User: The target is the HypC/HybG/HupF family hydrogenase formation chaperone from Thermus.

Target sequence: MCLAIPGRIVELLDENDHFAVVEVAGVRRKINVDLLKQEGVRPGDWVLIHVGFAMSKVSEEQAQAQLRLLAMLDEEAQAVEEVQGYRFD

Starting nanobody, numbered sequentially along the chain: DVQLVESGGGLVQPGGSLRLSCAASESIASILALAWYRQGPGEQRELVAVIFSDGSSGYADSVKGRFTISRDNAKNMVYLLMSNLRPEDTAVYYCNRTREAPWGQGTQVTVSS

Structure prediction before any mutation:
């Protein structure tokens, strides 16, 4: 089972807030934020990402703990690849 | 590419239940994400639920606790079980991949007494 990877919202891409640019391990990706529409997302928010979807908002402390876990398991590169979002780089 | 055909819609009373089906033309086992969307009268199409190839799922807040998405890879089917239906759930429901694909015809769900 792959671990979710945290990313930070950089900007919202459309008027209906269906997509956002999210920075994941230094790489910007287009991520679907439809699951968080009622709660809302803003630039600077941290989210957990799975298969191109933002699944939940998390605190920065929670995001950093998750990143440390991925690094300890030597899985950060694999988790980034599994994000699946369109890359801007 | 996989074609997805929706079915199972109909007229149901408030509080009722309905199961939608999405039949795939090919194996869905390797498709990473499959989802249900809906579009109500005069509304934009909105995500309802998504299911991933690892079996995890996500739901829009408006349907959490009432709807359940599932997939059966052996039968190449995706399902949406809708319970405790409300008039605001009235919409055409579409099955699709999560990001980009042509939309099917959908299946109409009408919740009315």
């Amino acid at each position: 089972m792959c671990l979710a990877i945290p990313g930070r919202i950089v900007e919202l891409l459309d008027e209906n807030d269906h997509f956002a640019v999210v920075e994941v391990a230094g790489v910007r990706r287009k991520i679907n934020v439809d699951l968080l529409k009622q709660e809302g997302v803003r630039p600077g928010d941290w989210v957990l990402i799975h298969v191109g979807f933002a699944m939940s908002k998390v605190s920065e402390e929670q995001a950093q703990a998750q990143l440390r876990l991925l690094a300890m398991l030597d899985e950060e590169a694999q988790a980034v690849e599994e994000v699946q979002g369109y890359r801007f780089d | 590419d996989v074609q997805l055909v929706e079915s199972g819609g109909g007229l149901v009373q408030p509080g009722g239940s309905l199961r939608l089906s999405c039949a795939a033309s090919e194996s869905i086992a390797s498709i990473l994400a499959l989802a249900w969307y809906r579009q109500g009268p005069g509304e934009q199409r909105e995500l309802v639920a998504v299911i991933f190839s690892d079996g995890s799922s996500g739901y829009a807040d408006s349907v959490k606790g009432r709807f359940t998405i599932s997939r059966d890879n052996a039968k190449n089917m995706v399902y949406l079980l809708m319970s405790n239906l409300r008039p605001e759930d009235t919409a055409v429901y579409y099955c699709n991949r999560t990001r980009e694909a042509p939309w099917g015809q959908g299946t109409q769900v009408t919740v009315s007494s």

Model: All structures and binding effects discussed here are predictions, not measurements.

User: The first candidate combines L32I, F52L and D54E. The binder's Leu32 touches target Val51, its Phe52 rests against target His50, Val51, Phe53 and Met55, and its Asp54 hydrogen-bonds to that histidine. What happens?

Model: Computed binding drops sharply, and no reliable pose emerges. Leucine may be a poor substitute for the broad aromatic ring, but the three effects cannot be separated. The starting design remains the running best.

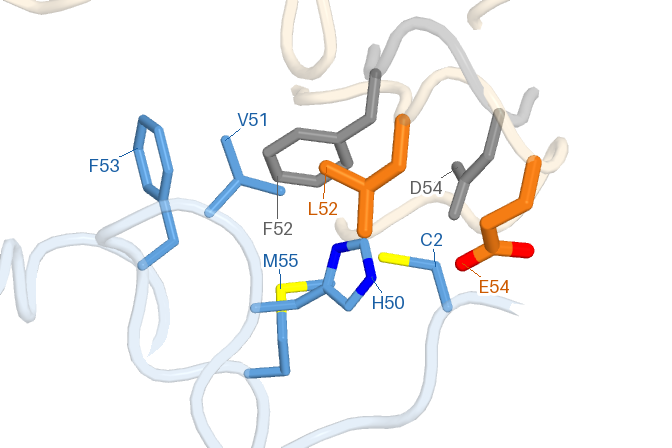
F52L and D54E, with old side chains gray, new ones orange, and target residues including His50, Val51, Phe53 and Met55 blue. In every panel, a dashed line is a polar contact in that particular model; a bond that most other predictions lack is treated as absent in the text.

User: What about Y59F in CDR2, with T98H and R99A in CDR3? Binder Thr98 packs against target Phe53, while binder Tyr59 and Arg99 graze target Leu35 and Tyr86, respectively.

Model: The modelled interaction gets stronger, and all three mutations enter the running best. Phe59 still grazes target Leu35, His98 meets target Tyr86 and Phe88, and Ala99 meets target His18. Binder Tyr37 also gains contact with His18 and hydrogen bonds to target Asn32 and Asp34. This wider interface may explain the gain, though no single mutation can be credited.

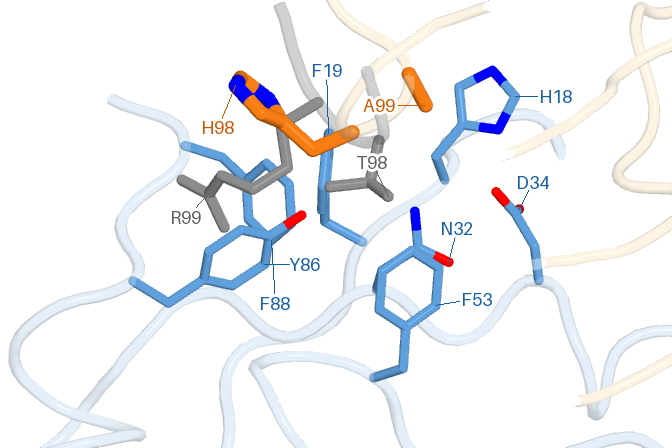
T98H and R99A near target His18, Asn32, Asp34, Phe53, Tyr86 and Phe88.

User: Next come F52Y, R97M and E100Q. Binder Phe52 covers the patch around target Val51, Arg97 brushes target Phe53 and Tyr86, and Glu100 lies against target Phe88.

Model: Computed binding falls steeply, leaving no dependable placement. A hydroxyl might suit that largely nonpolar patch poorly, but removing two CDR3 charges could also matter.

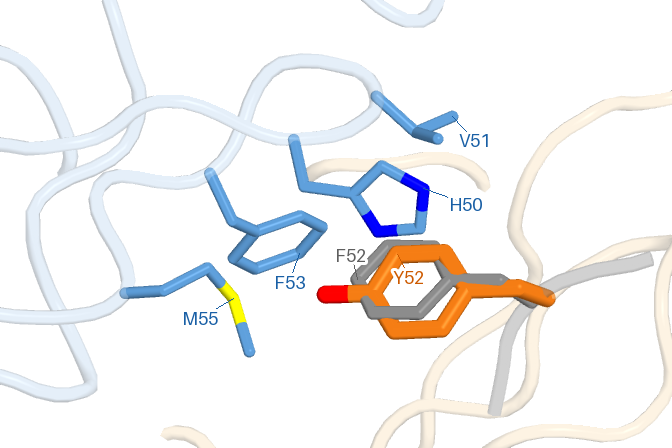
F52Y beside target His50, Val51, Phe53 and Met55.

User: How do L32E, G58N and E100D fare? Binder Leu32 contacts target Val51, Gly58 skims target Leu35 and Met55, and Glu100 contacts target Phe88.

Model: They weaken the modelled interaction. Glu32 keeps target Val51 and adds Gln84, Asn58 settles against target Leu35 and Met55, and Asp100 shifts to target Phe19 and Tyr86. Binder Ala33 also reaches target Phe53. Placing polar groups beside hydrophobic residues may cost more than these contacts return.

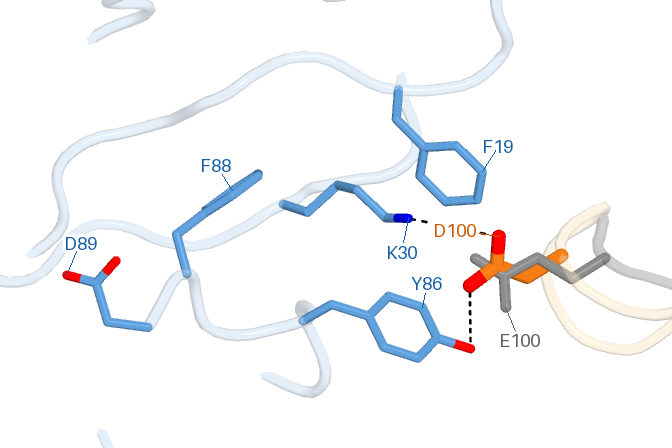
E100D with target Phe19, Lys30, Tyr86 and Phe88.

User: And E100D alone, shortening the side chain that touches target Phe88?

Model: Computed binding goes down. Asp100 trades Phe88 for target Phe19 and a salt bridge with target Lys30. Binder Ala33 gains target Phe53, while binder Gln44 loses its packing against target Asn16. Glutamate's longer reach seems preferable, even at the expense of a salt bridge.

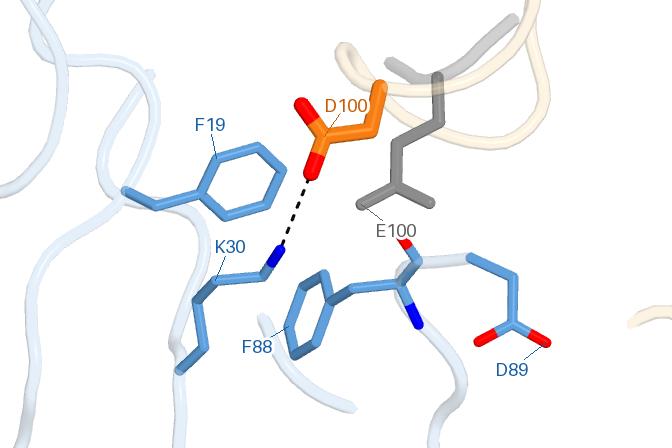
E100D among target Phe19, Lys30, Phe88 and Asp89.

User: Consider V50D, F52S and H98I. Binder Val50 sits against target Leu35 and Phe53, Phe52 covers the neighbouring patch, and His98 touches target Tyr86 and Phe88.

Model: The modelled interaction becomes much weaker, with no trustworthy pose. Introducing a charge and removing a ring at a hydrophobic surface are plausible causes.

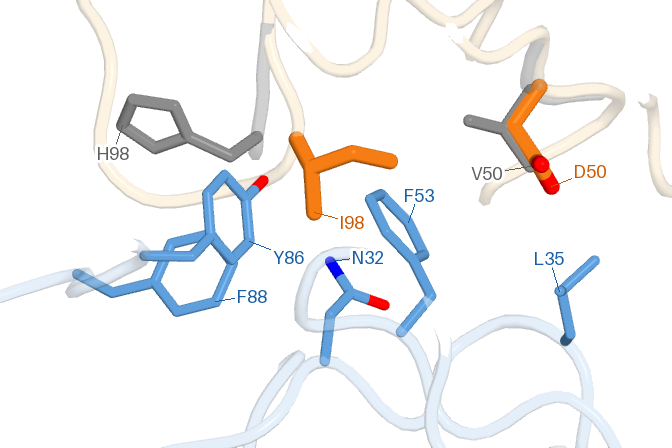
H98I and V50D, overlaid on the earlier design's pose, near target Leu35, Phe53, Tyr86 and Phe88.

User: What does G58R do, where the binder's glycine only skims target Leu35 and Met55?

Model: Computed binding holds about level, so the mutation is not kept. Arg58 packs against both residues, and binder His98 hydrogen-bonds to the backbone of target Val51. However, binder Asp54 and Ser56 lose their hydrogen bonds to target His50, so gains and losses may cancel.

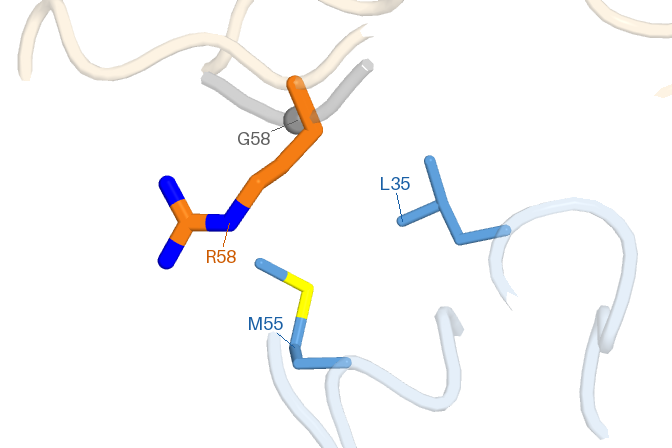
G58R beside target Leu35 and Met55.

User: What about H98N, replacing the ring that lies against target Tyr86 and Phe88?

Model: Computed binding goes up, making this candidate the running best. Asn98 rests against target Phe19 and Phe53 and hydrogen-bonds to target Asn32. Its compact amide probably fits near those rings while satisfying a polar partner.

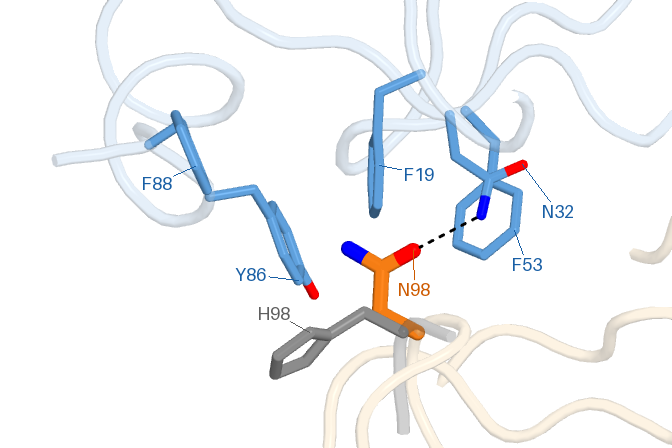
H98N with target Phe19, Asn32, Phe53, Tyr86 and Phe88.

User: Now take F52W, N98L and A99Q. Binder Phe52 covers the patch around target Val51, Asn98 bonds to target Asn32, and Ala99 touches target His18 and Phe19.

Model: This candidate has a far weaker modelled interaction and cannot be placed reliably. Tryptophan may crowd the patch, and leucine cannot make the amide's hydrogen bond, but neither effect is isolated.

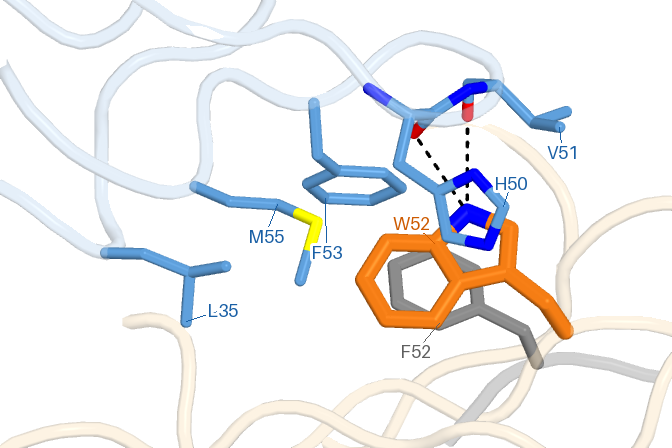
F52W near target Leu35, His50, Val51, Phe53 and Met55.

User: Binder Ser56 hydrogen-bonds to target His50. What follows from S56V?

Model: The modelled interaction is essentially unchanged, and serine stays. Val56 packs against the histidine instead, suggesting that nonpolar contact can stand in for this hydrogen bond.

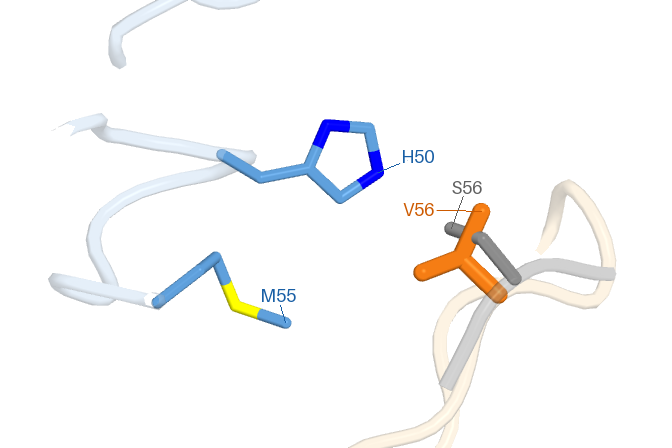
S56V beside target His50 and Met55.

User: And R97S? The binder's arginine makes only glancing contact with target Phe53.

Model: Computed binding decreases. Ser97 has no lasting target contact, and binder Asn98 loses target Phe19. Binder Glu100 picks up that ring and a salt bridge to target Lys30. Arginine may help indirectly by positioning CDR3.

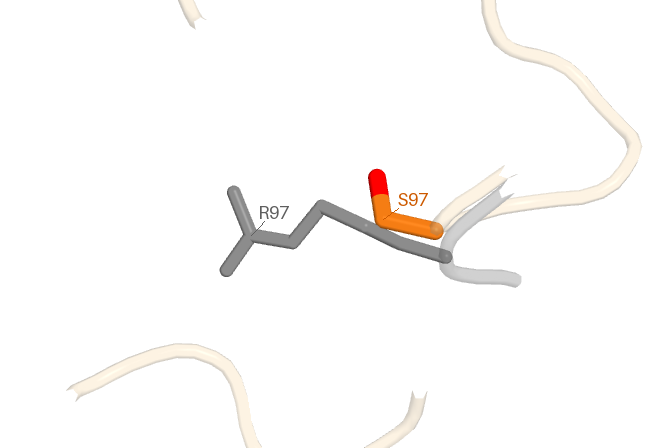
R97S, with no target residue near enough to draw.

User: How about F59K, where the binder's ring just brushes target Leu35?

Model: There is little change in computed binding, and phenylalanine is retained. Lys59 brushes the same leucine, so this position probably lies at a tolerant edge of the interface.

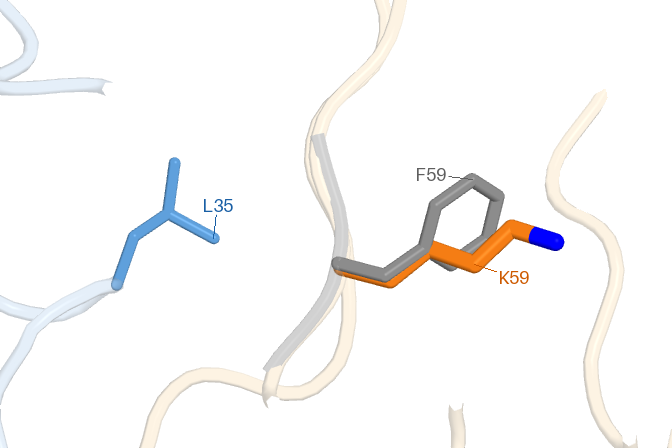
F59K beside target Leu35.

User: What if R97H puts a ring in place of the arginine grazing target Phe53?

Model: The modelled interaction gets weaker. His97 makes no consistent target contact, and binder Tyr37 loses its packing against target His18. As with serine, this hints at a supporting role for arginine.

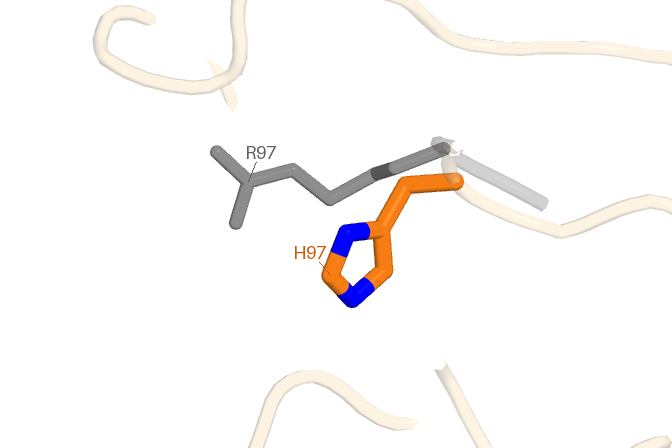
R97H, with no target residue within drawing range.

User: Next is N98Y. Binder Asn98 touches target Phe19 and Phe53 and bonds to target Asn32.

Model: Computed binding goes down a long way. Tyr98 keeps Phe53 and hydrogen-bonds to the backbone of target Val51, but loses Phe19 and Asn32. It seems too large to sit where the amide does.

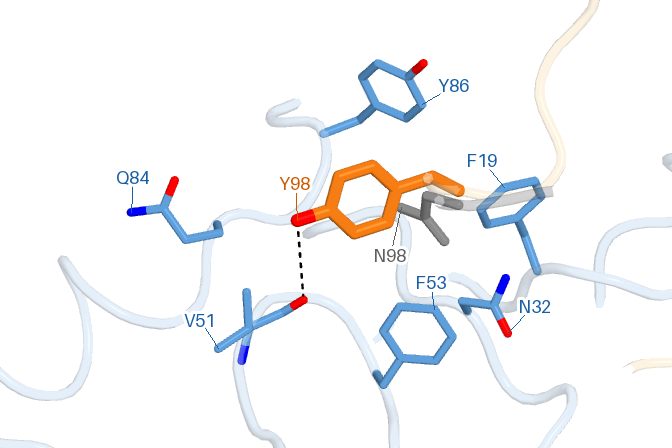
N98Y with target Phe19, Asn32, Val51 and Phe53.

User: What of A33L, F52L and D54Y? Binder Ala33 touches target Phe53, Phe52 covers the patch around it, and Asp54 bonds to target His50.

Model: The modelled interaction weakens greatly, and no convincing pose remains. Two bulkier residues around a smaller one at binder position 52 may spoil the fit to this patch.

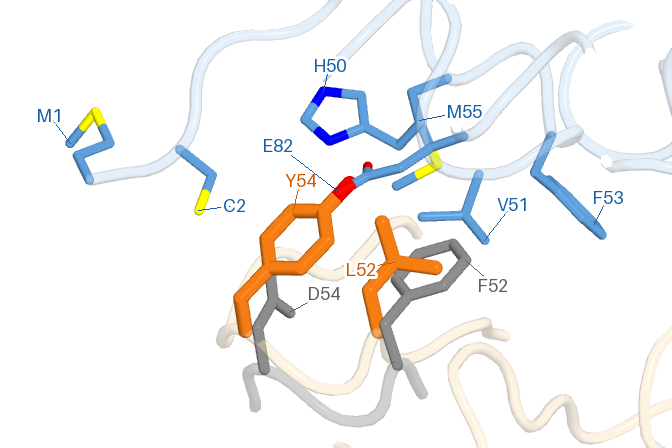
F52L and D54Y near target His50, Val51, Phe53 and Met55.

User: And V50L, G58L and R97I? Binder Val50 contacts target Leu35 and Phe53, Gly58 skims target Leu35 and Met55, and Arg97 grazes target Phe53.

Model: A large fall in computed binding follows, with the pose unresolved. The two leucines may crowd each other near target Leu35, and losing binder Arg97 probably adds to the cost.

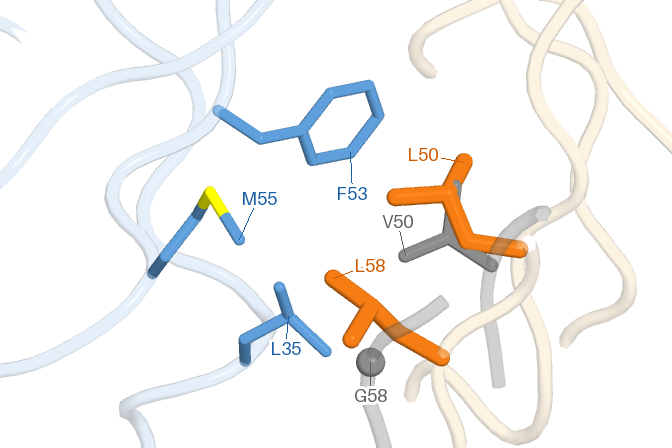
V50L and G58L beside target Leu35, Phe53 and Met55.

User: A99R restores the starting residue where the binder's alanine touches target His18 and Phe19. What happens?

Model: The modelled interaction strengthens, and this becomes the running best. Arg99 keeps both contacts, hydrogen-bonds to His18 and forms a salt bridge with target Asp34. These apparently outweigh binder Tyr37 losing its contacts with target His18, Asn32 and Asp34. In the starting design this arginine only grazes target Tyr86, so its value may depend on binder Asn98 next door.

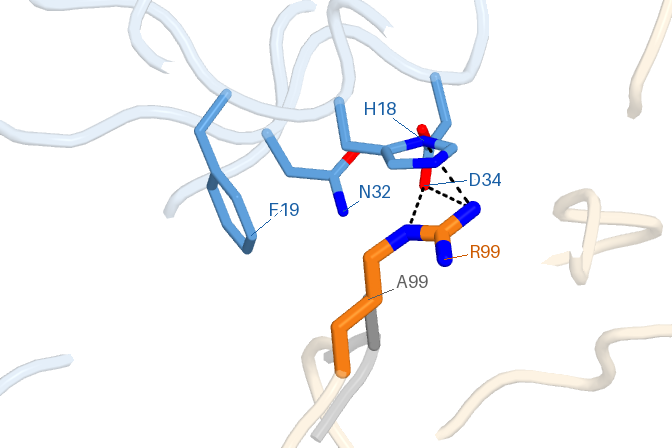
A99R with target His18, Phe19, Asn32 and Asp34.

User: Consider L32R, D54S and R97F. Binder Leu32 touches target Val51, Asp54 bonds to target His50, and Arg97 brushes target Phe53.

Model: Computed binding is much lower. Arg32 keeps Val51 and adds target Tyr86, which Phe97 grazes. Binder Glu26 gains a salt bridge to target Arg87, and binder Val50 regains target Leu35. But neither Ser54 nor Ser56 in the binder now hydrogen-bonds to His50. G58R loses those bonds without a net penalty, so that loss may not explain the whole drop.

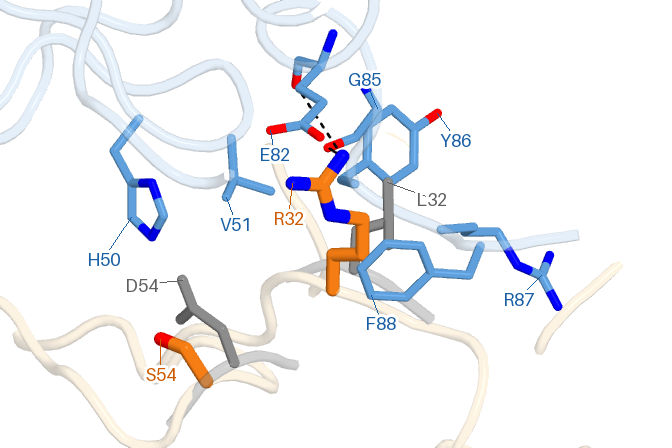
L32R and D54S near target His50, Val51, Tyr86 and Arg87.

User: What about D54Y, N98H and R99P? Binder Asp54 bonds to target His50, Asn98 to target Asn32, and Arg99 to target His18 and Asp34.

Model: The modelled interaction gets far weaker, without a credible pose. Replacing all three polar contacts at once is a likely cause, and proline may also distort CDR3.

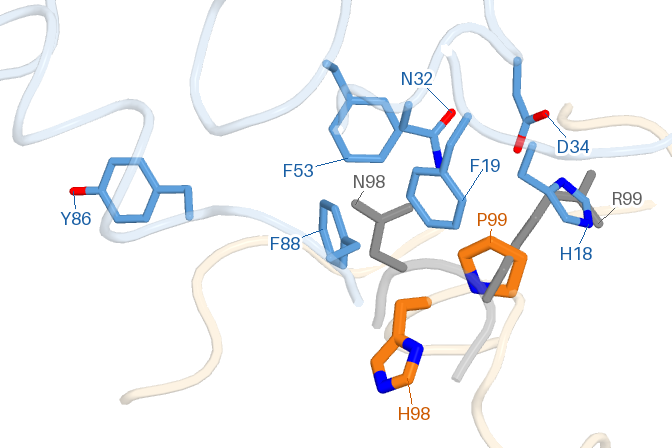
R99P and N98H with target His18, Phe19, Asn32, Asp34 and Phe53.

User: Which design is best overall?

Model: The one carrying Y59F and T98N, with Arg99 restored. Its computed binding is far above the starting design's, and its interface is confidently predicted.

Final sequence: DVQLVESGGGLVQPGGSLRLSCAASESIASILALAWYRQGPGEQRELVAVIFSDGSSGFADSVKGRFTISRDNAKNMVYLLMSNLRPEDTAVYYCNRNREAPWGQGTQVTVSS

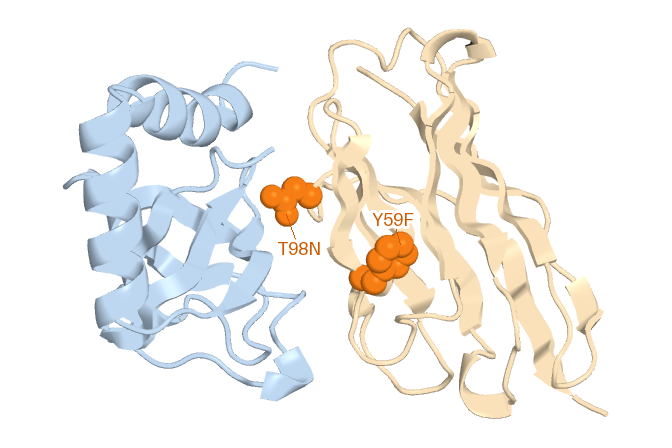
The whole final complex, with the target pale blue, the binder pale orange and side chains differing from the start as orange spheres.

User: What does this target want from a binder?

Model: The predictions favor hydrophobic cover for target Leu35, Val51, Phe53 and Met55, supplied by binder Leu32, Ala33, Leu47, Val50 and Phe52. Every candidate replacing Phe52 has much lower computed binding, although each also carries other mutations. Nearby, binder Asp54 and Ser56 hydrogen-bond to target His50, while framework Gln44 and Asp61 meet target Asn16 and Gln38.

In CDR3, they favor a small amide at position 98 for target Phe19, Asn32 and Phe53, and arginine at 99 for target His18 and Asp34, with binder Arg97 and Glu100 retained. Binder positions 56, 58 and 59 tolerate the single mutations tried.

The predictions argue against tyrosine at 98, shortening Glu100 and, less certainly, adding bulk or charge to the hydrophobic centre. A new salt bridge alone does not ensure stronger computed binding.